Biochemist: The target is an HD domain-containing protein from Eubacteriales: MLTYIKKNNMFLDKSEEKYPFLIHQRLSAIMCNKIFNITDERILSSINYHTTLKKNASKYDMALFVADKLAWDQEGEPPYYEIVKRELDKSLAHASLAYIKYVYDNNMILMPHKWLNEAKSWLEEEINNKTCM

The starting design is a 69-residue minibinder: MSRLIKRAEILEELLGDPEEAHRIAVFKHLSKIYIDGGLKDFSPEEFREIANEMFEALLRRRRRRRRRR

How does it sit?

Structural biologist: All structures and binding effects here are computed, not measured. Binder helix 1 lies along target Ala63, Leu64 and Ala67, with its Arg3 and Arg7 pairing with target Asp68. Helix 2 stretches from target Arg42 to His24, and helix 3 rests Phe47 against target Ile35 and Phe36. Each candidate is compared with the parent, the best design so far.

Biochemist: Suppose the binder carries Arg3→Gln/Arg7→Met/Ile24→Val. Does it become a poorer binder?

Structural biologist: No, it is predicted to be about as good, so the parent stays. Both salt bridges to target Asp68 go, and Val24 loses target Ile43. New contacts, including Met7 against target Ala67, may compensate.

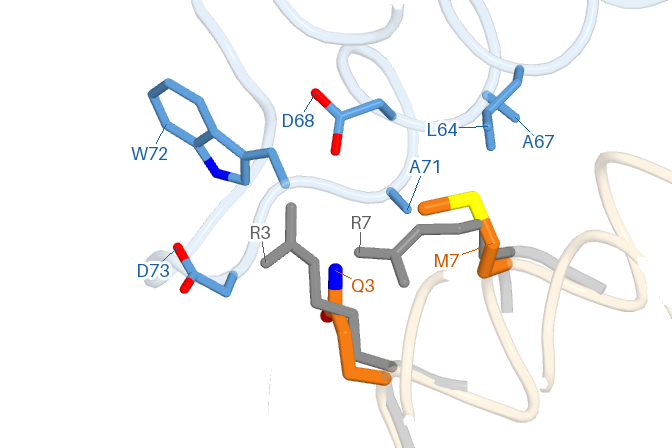
Arg3→Gln/Arg7→Met near target Asp68 and Ala71, with old side chains gray, new ones orange and target residues blue. Dashes in these pictures mark polar contacts in a single prediction; only those that persist from model to model count as bonds in the text.

Biochemist: Evaluate the effect of Arg3→His/Leu14→Ile/Ile24→Ala on affinity.

Structural biologist: Predicted affinity falls sharply. His3 lacks the bridge to target Asp68, Ile14 loses target Val66, and Ala24 only grazes the hydrophobic surface that isoleucine covered. Any of these could contribute.

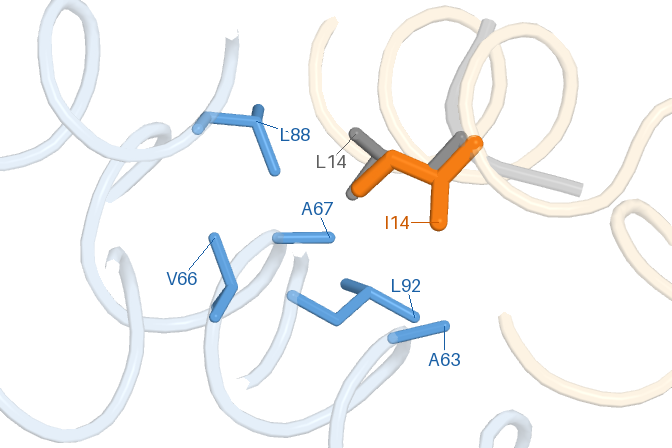
Leu14→Ile beside target Val66, Leu88 and Leu92.

Biochemist: Tell me if Arg3→Lys/Arg7→Ala/Ile35→Thr compromises binding.

Structural biologist: Yes, severely, in the prediction. Lys3 turns to the target backbone, and neither it nor Ala7 pairs with target Asp68. Smaller, polar Thr35 keeps target Leu27 but gives up His24, Ser28 and Met31.

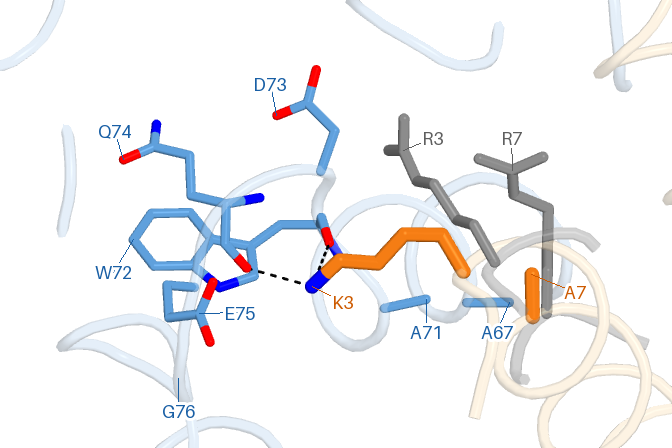
Arg3→Lys/Arg7→Ala near target Ala71, Trp72 and Gln74.

Biochemist: Would Ile10→Val make a poorer binder?

Structural biologist: Yes, a much poorer one is predicted. Valine, one carbon shorter, still meets target Ala67 but no longer Leu70. As this is the only substitution, the patch seems to need isoleucine's bulk.

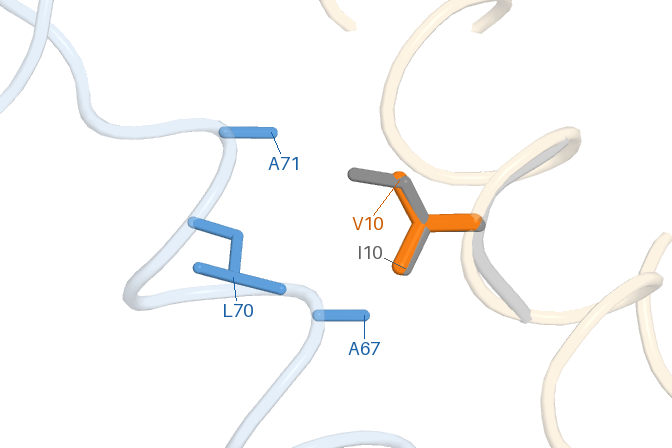
Ile10→Val facing target Ala67 and Leu70.

Biochemist: How does Lys6→Arg/Leu14→Met/Phe27→Leu affect affinity?

Structural biologist: Computed affinity decreases. All three keep their partners, and Met14 adds target Ala67. A few contacts shift elsewhere, but nothing clearly explains the loss.

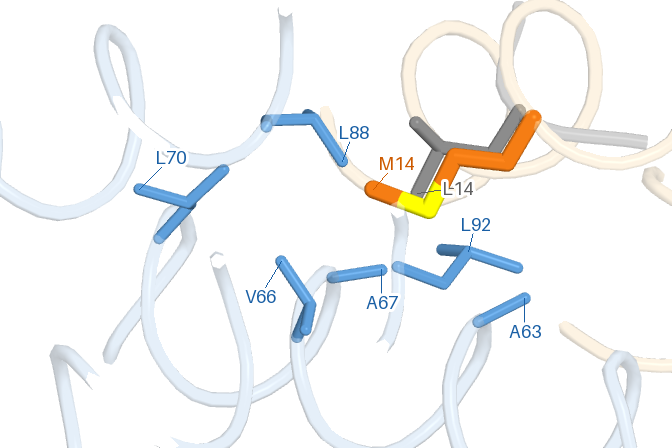
Leu14→Met among target Ala63, Ala67 and Leu92.

Biochemist: Does Phe27→Leu alone compromise binding?

Structural biologist: No, predicted binding is intact, and the parent stays. Leucine meets target Phe36 and Ile38 as phenylalanine did, so the ring appears dispensable. The previous loss probably involves the other substitutions.

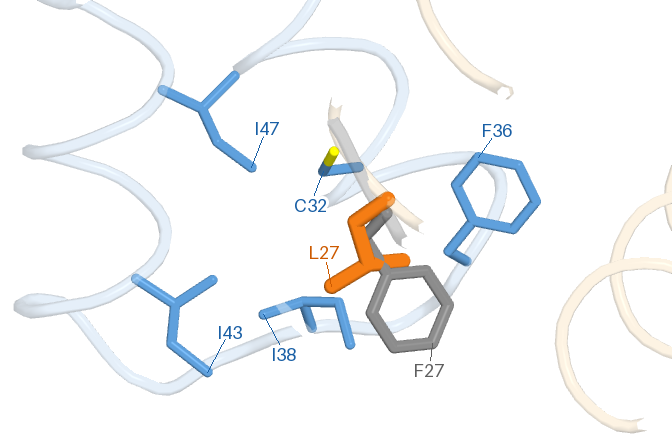
Phe27→Leu beside target Phe36 and Ile38.

Biochemist: Suppose Leu11→Phe/Lys28→His/Leu30→Ile are present. Is the binder poorer?

Structural biologist: Yes, far poorer by prediction, with no reliable placement on the target. The original residues cover target Ala63 and Leu64, Ile47 and His50, and Phe36, respectively. The new shapes may fit badly, but I cannot single one out.

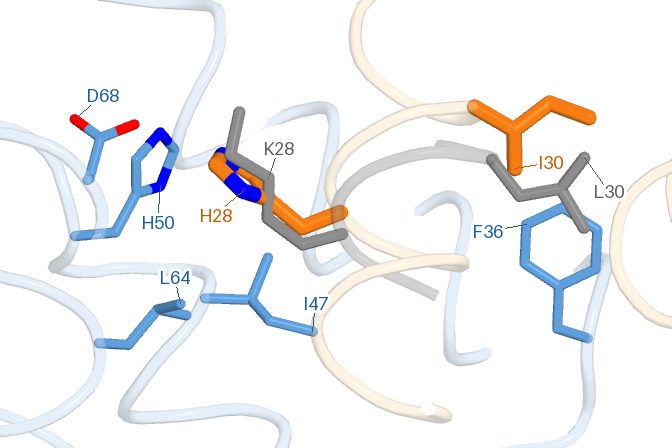
Lys28→His/Leu30→Ile near target His50 and Phe36.

Biochemist: Evaluate Arg3→Glu.

Structural biologist: Predicted affinity decreases. The salt bridge to target Asp68 and hydrogen bond to Ala71's backbone disappear, leaving contact only with target Asp73. A negative charge probably suits this acidic corner poorly.

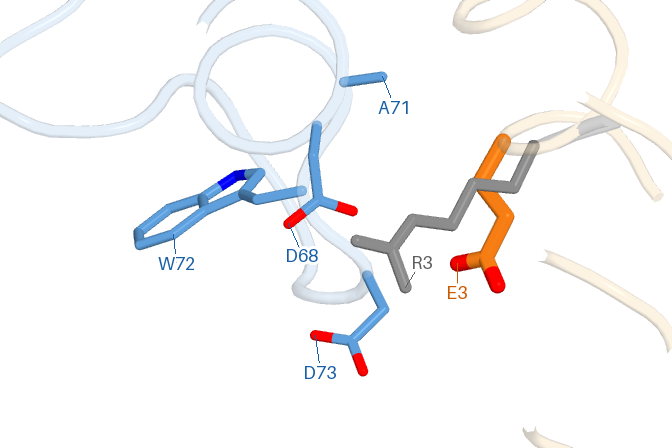
Arg3→Glu near target Asp68 and Asp73.

Biochemist: Tell me whether Ile10→Thr/Glu20→Ile/Leu30→Lys harms binding.

Structural biologist: Yes, predicted binding suffers greatly, and the pose is uncertain. Two hydrophobic residues turn polar, while isoleucine cannot reproduce Glu20's salt bridge to target Arg42 or hydrogen bond to Tyr60. All are plausible causes.

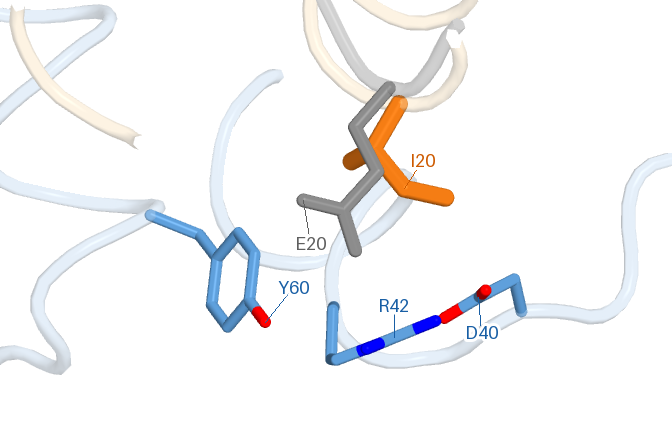
Glu20→Ile near target Arg42 and Tyr60.

Biochemist: With Arg3→Tyr/Arg7→Asn/Leu11→His, is the binder poorer?

Structural biologist: No, it is modelled as about equal, and the parent remains. Tyr3 hydrogen-bonds to target Asp68, Asn7 makes little contact, and His11 keeps leucine's partners. Binder Lys6 gains hydrogen bonds to the target backbone, perhaps offsetting the lost salt bridges.

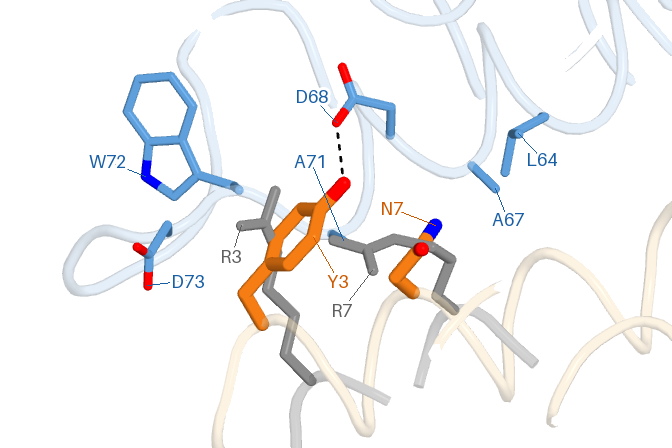
Arg3→Tyr/Arg7→Asn around target Asp68 and Ala71.

Biochemist: What does Glu20→Arg/Arg23→Ala/Asp36→Glu do to affinity?

Structural biologist: It lowers predicted affinity. Arg20 pairs with target Asp40, but now faces Arg42 with a like charge, which may be costly. Ala23 largely loses target Ile43, and Glu36 has no lasting partner.

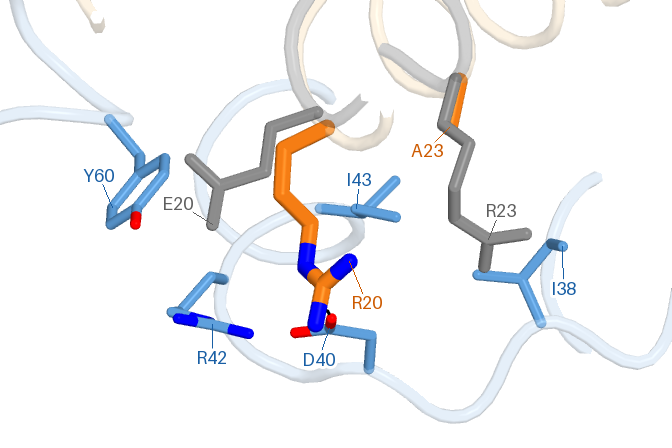
Glu20→Arg/Arg23→Ala near target Asp40, Arg42 and Ile43.

Biochemist: Does Leu14→Ala/Lys28→Leu/Lys32→Glu compromise binding?

Structural biologist: It doesn't; predicted binding strengthens, and this becomes the parent. Leu28 keeps target Ile47 and His50 and adds Leu64, plausibly suiting that largely hydrophobic site. Binder Glu13 also pairs with target Lys85. Yet Ala14 retains only target Leu92, and Glu32 approaches like-charged target Asp68, so the credit is hard to assign.

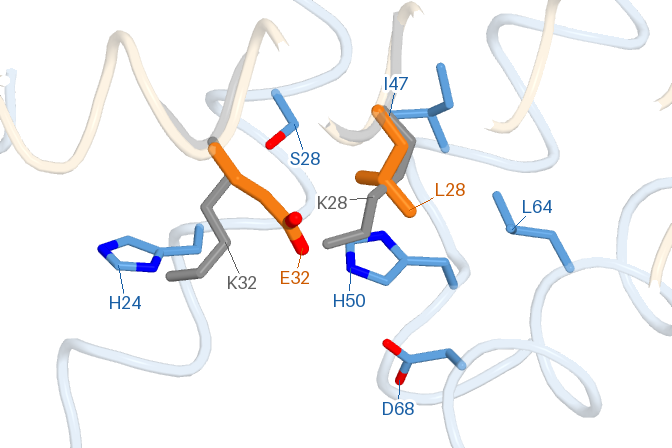
Lys28→Leu/Lys32→Glu near target His50, Leu64 and Asp68.

Biochemist: Suppose that parent gains Phe47→Met. Does it bind more poorly?

Structural biologist: No, it is predicted to bind better, and Met47 is carried forward. Its partners remain target Ile35 and Phe36, while binder Arg48 gains a hydrogen bond to target Ile35's backbone. Flexible methionine may let helix 3 settle more comfortably.

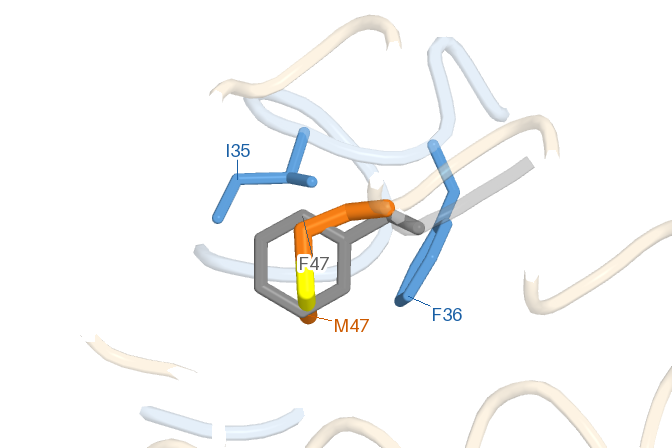
Phe47→Met against target Ile35 and Phe36.

Biochemist: Evaluate the effect of Ile10→Ala/Leu28→Lys/Ala51→Met.

Structural biologist: Computed affinity drops steeply. Ala10 still touches target Ala67 and Leu70, though with far less bulk. Lys28 hydrogen-bonds to target His50, and Met51 leaves target Phe36. Given the valine result, I suspect position 10, without proof.

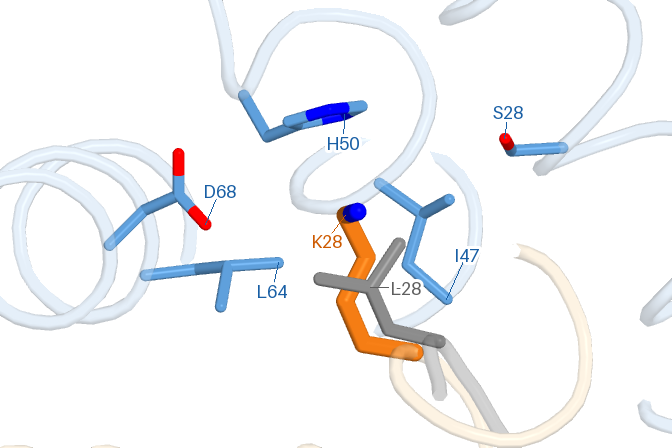
Leu28→Lys beside target Ile47, His50 and Leu64.

Biochemist: Tell me if Arg7→Gln/Leu11→Pro/Leu15→Ile compromises binding.

Structural biologist: Yes, heavily in the prediction, and no trustworthy pose emerges. The parent uses these positions to grip target Asp68 and the surface around Ala63. Proline lacks a backbone hydrogen-bond donor and may disrupt helix 1.

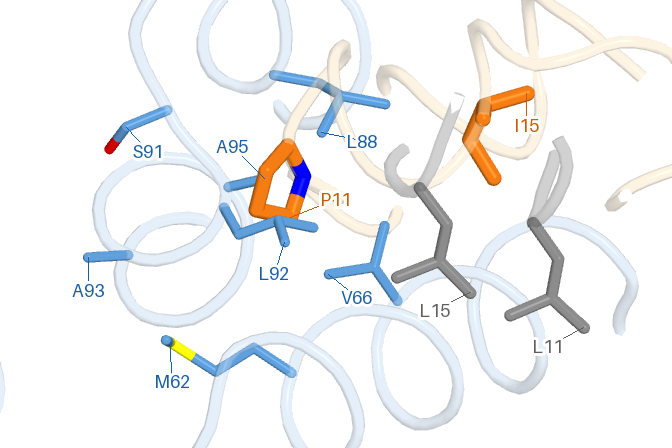
Leu15→Ile/Leu11→Pro, with the candidate laid onto the parent's pose, near target Met62, Val66 and Leu92.

Biochemist: Would Leu28→Lys/Tyr34→Val/Arg48→Met make a poorer binder?

Structural biologist: Yes, a far poorer one is expected. Val34 keeps target Met31 but loses Tyr4 and Ile35, and Met48 forfeits the backbone hydrogen bond. Lys28 retains leucine's partners but brings charge beside target Leu64. The harm may be shared.

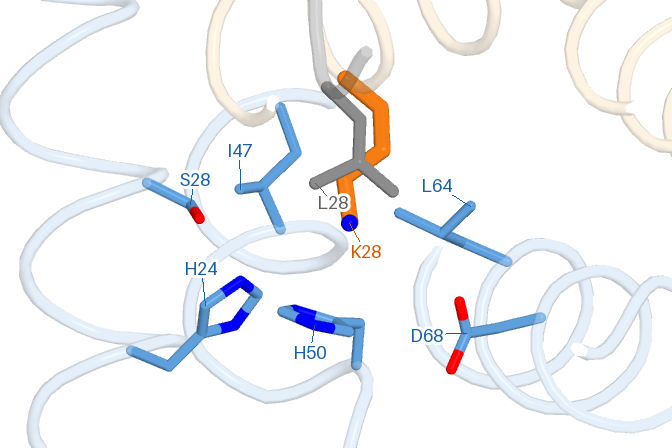
Leu28→Lys near target His50, Leu64 and Asp68.

Biochemist: How does affinity respond to Glu13→Val/Leu28→Arg/Leu30→Val?

Structural biologist: No discernible effect is predicted, so the parent stands. Val13 drops both the bridge to target Lys85 and a possible repulsion from Asp89. Arg28 hydrogen-bonds to target His50 and takes over Asp68 from binder Arg3. Val30 still meets target Phe36. These trades may cancel.

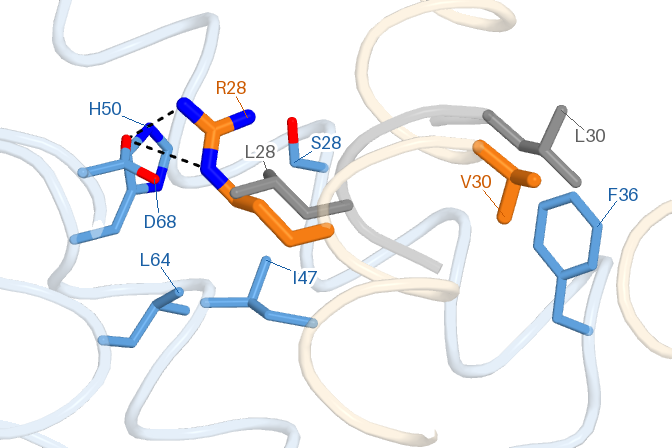
Leu28→Arg/Leu30→Val near target His50, Asp68 and Phe36.

Biochemist: Is binding compromised by Phe27→Leu/Ser31→Thr/Ala51→Glu?

Structural biologist: No, predicted binding improves, giving a new parent. Leu27 adds target Cys32. Thr31 hydrogen-bonds to target Ser28 and reaches Met31 and Phe36, probably through its extra methyl. Glu51 keeps target Phe36. Leu27 alone was neutral in the starting design, making Thr31 an attractive but unproven explanation.

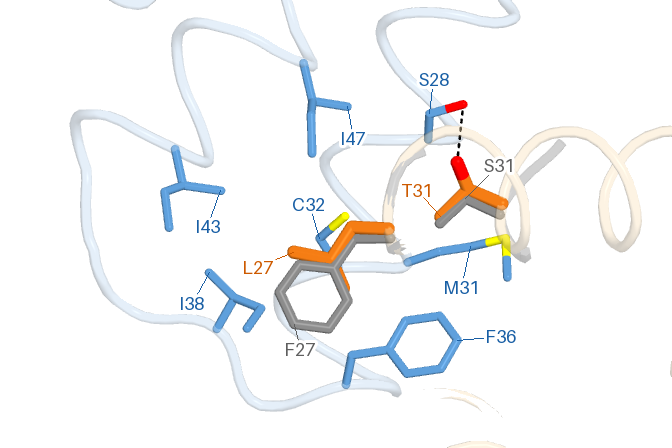
Phe27→Leu/Ser31→Thr among target Ser28, Met31, Cys32 and Phe36.

Biochemist: Suppose Leu4→Pro/Leu58→Phe/Arg62→Tyr are present. Is the binder poorer?

Structural biologist: No, it is predicted to be about as good, and the parent stays. None of these positions holds a lasting target contact before or after, which probably explains the tolerance.

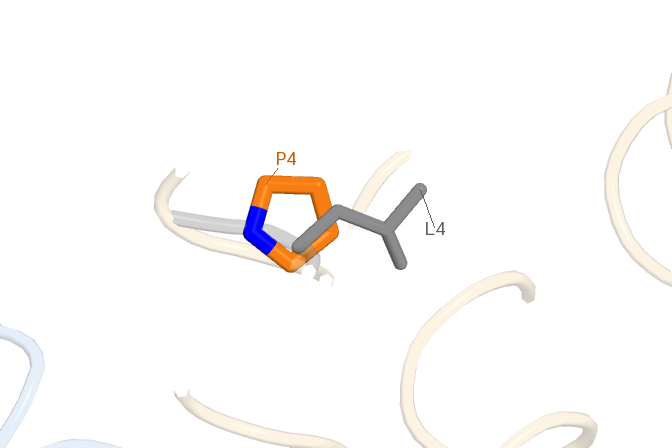
Leu4→Pro, with no target residue near enough to draw.

Biochemist: Which design is best overall?

Structural biologist: The one combining Leu14→Ala/Phe27→Leu/Lys28→Leu/Ser31→Thr/Lys32→Glu/Phe47→Met/Ala51→Glu. It is predicted to bind far better than the start, with a confidently modelled interface: MSRLIKRAEILEEALGDPEEAHRIAVLLHLTEIYIDGGLKDFSPEEMREIENEMFEALLRRRRRRRRRR

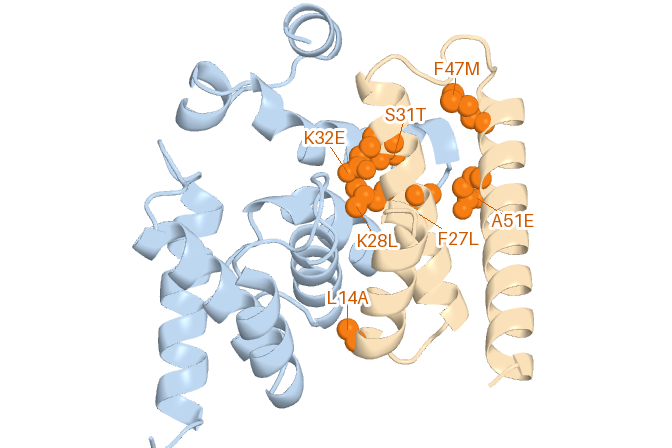
The final complex, target pale blue and binder pale orange, with side chains that differ from the start as orange spheres.

Biochemist: What does this target want from a binder?

Structural biologist: The predictions favor a broad hydrophobic face with polar edges. On binder helix 1, keep Ile10 against target Ala67 and Leu70, with Leu11 and Leu15 beside it; position 14 can be small. On helix 2, the favored design has aliphatic residues at 24, 27, 28 and 30, threonine at 31, and substantial Tyr34 and Ile35 over target Met31. Helix 3 does better with methionine than phenylalanine at 47, against target Ile35 and Phe36. At the edges, binder Glu20 complements target Arg42, Arg48 bonds to the target backbone, and Arg3 and Arg7 pair with target Asp68, though some combinations manage without those two arginines.

The clearest things to avoid are a smaller residue at 10 and glutamate at 3. Proline at 11, replacing Glu20 and shrinking 34 or 35 also look unfavorable, but that evidence comes only from grouped substitutions.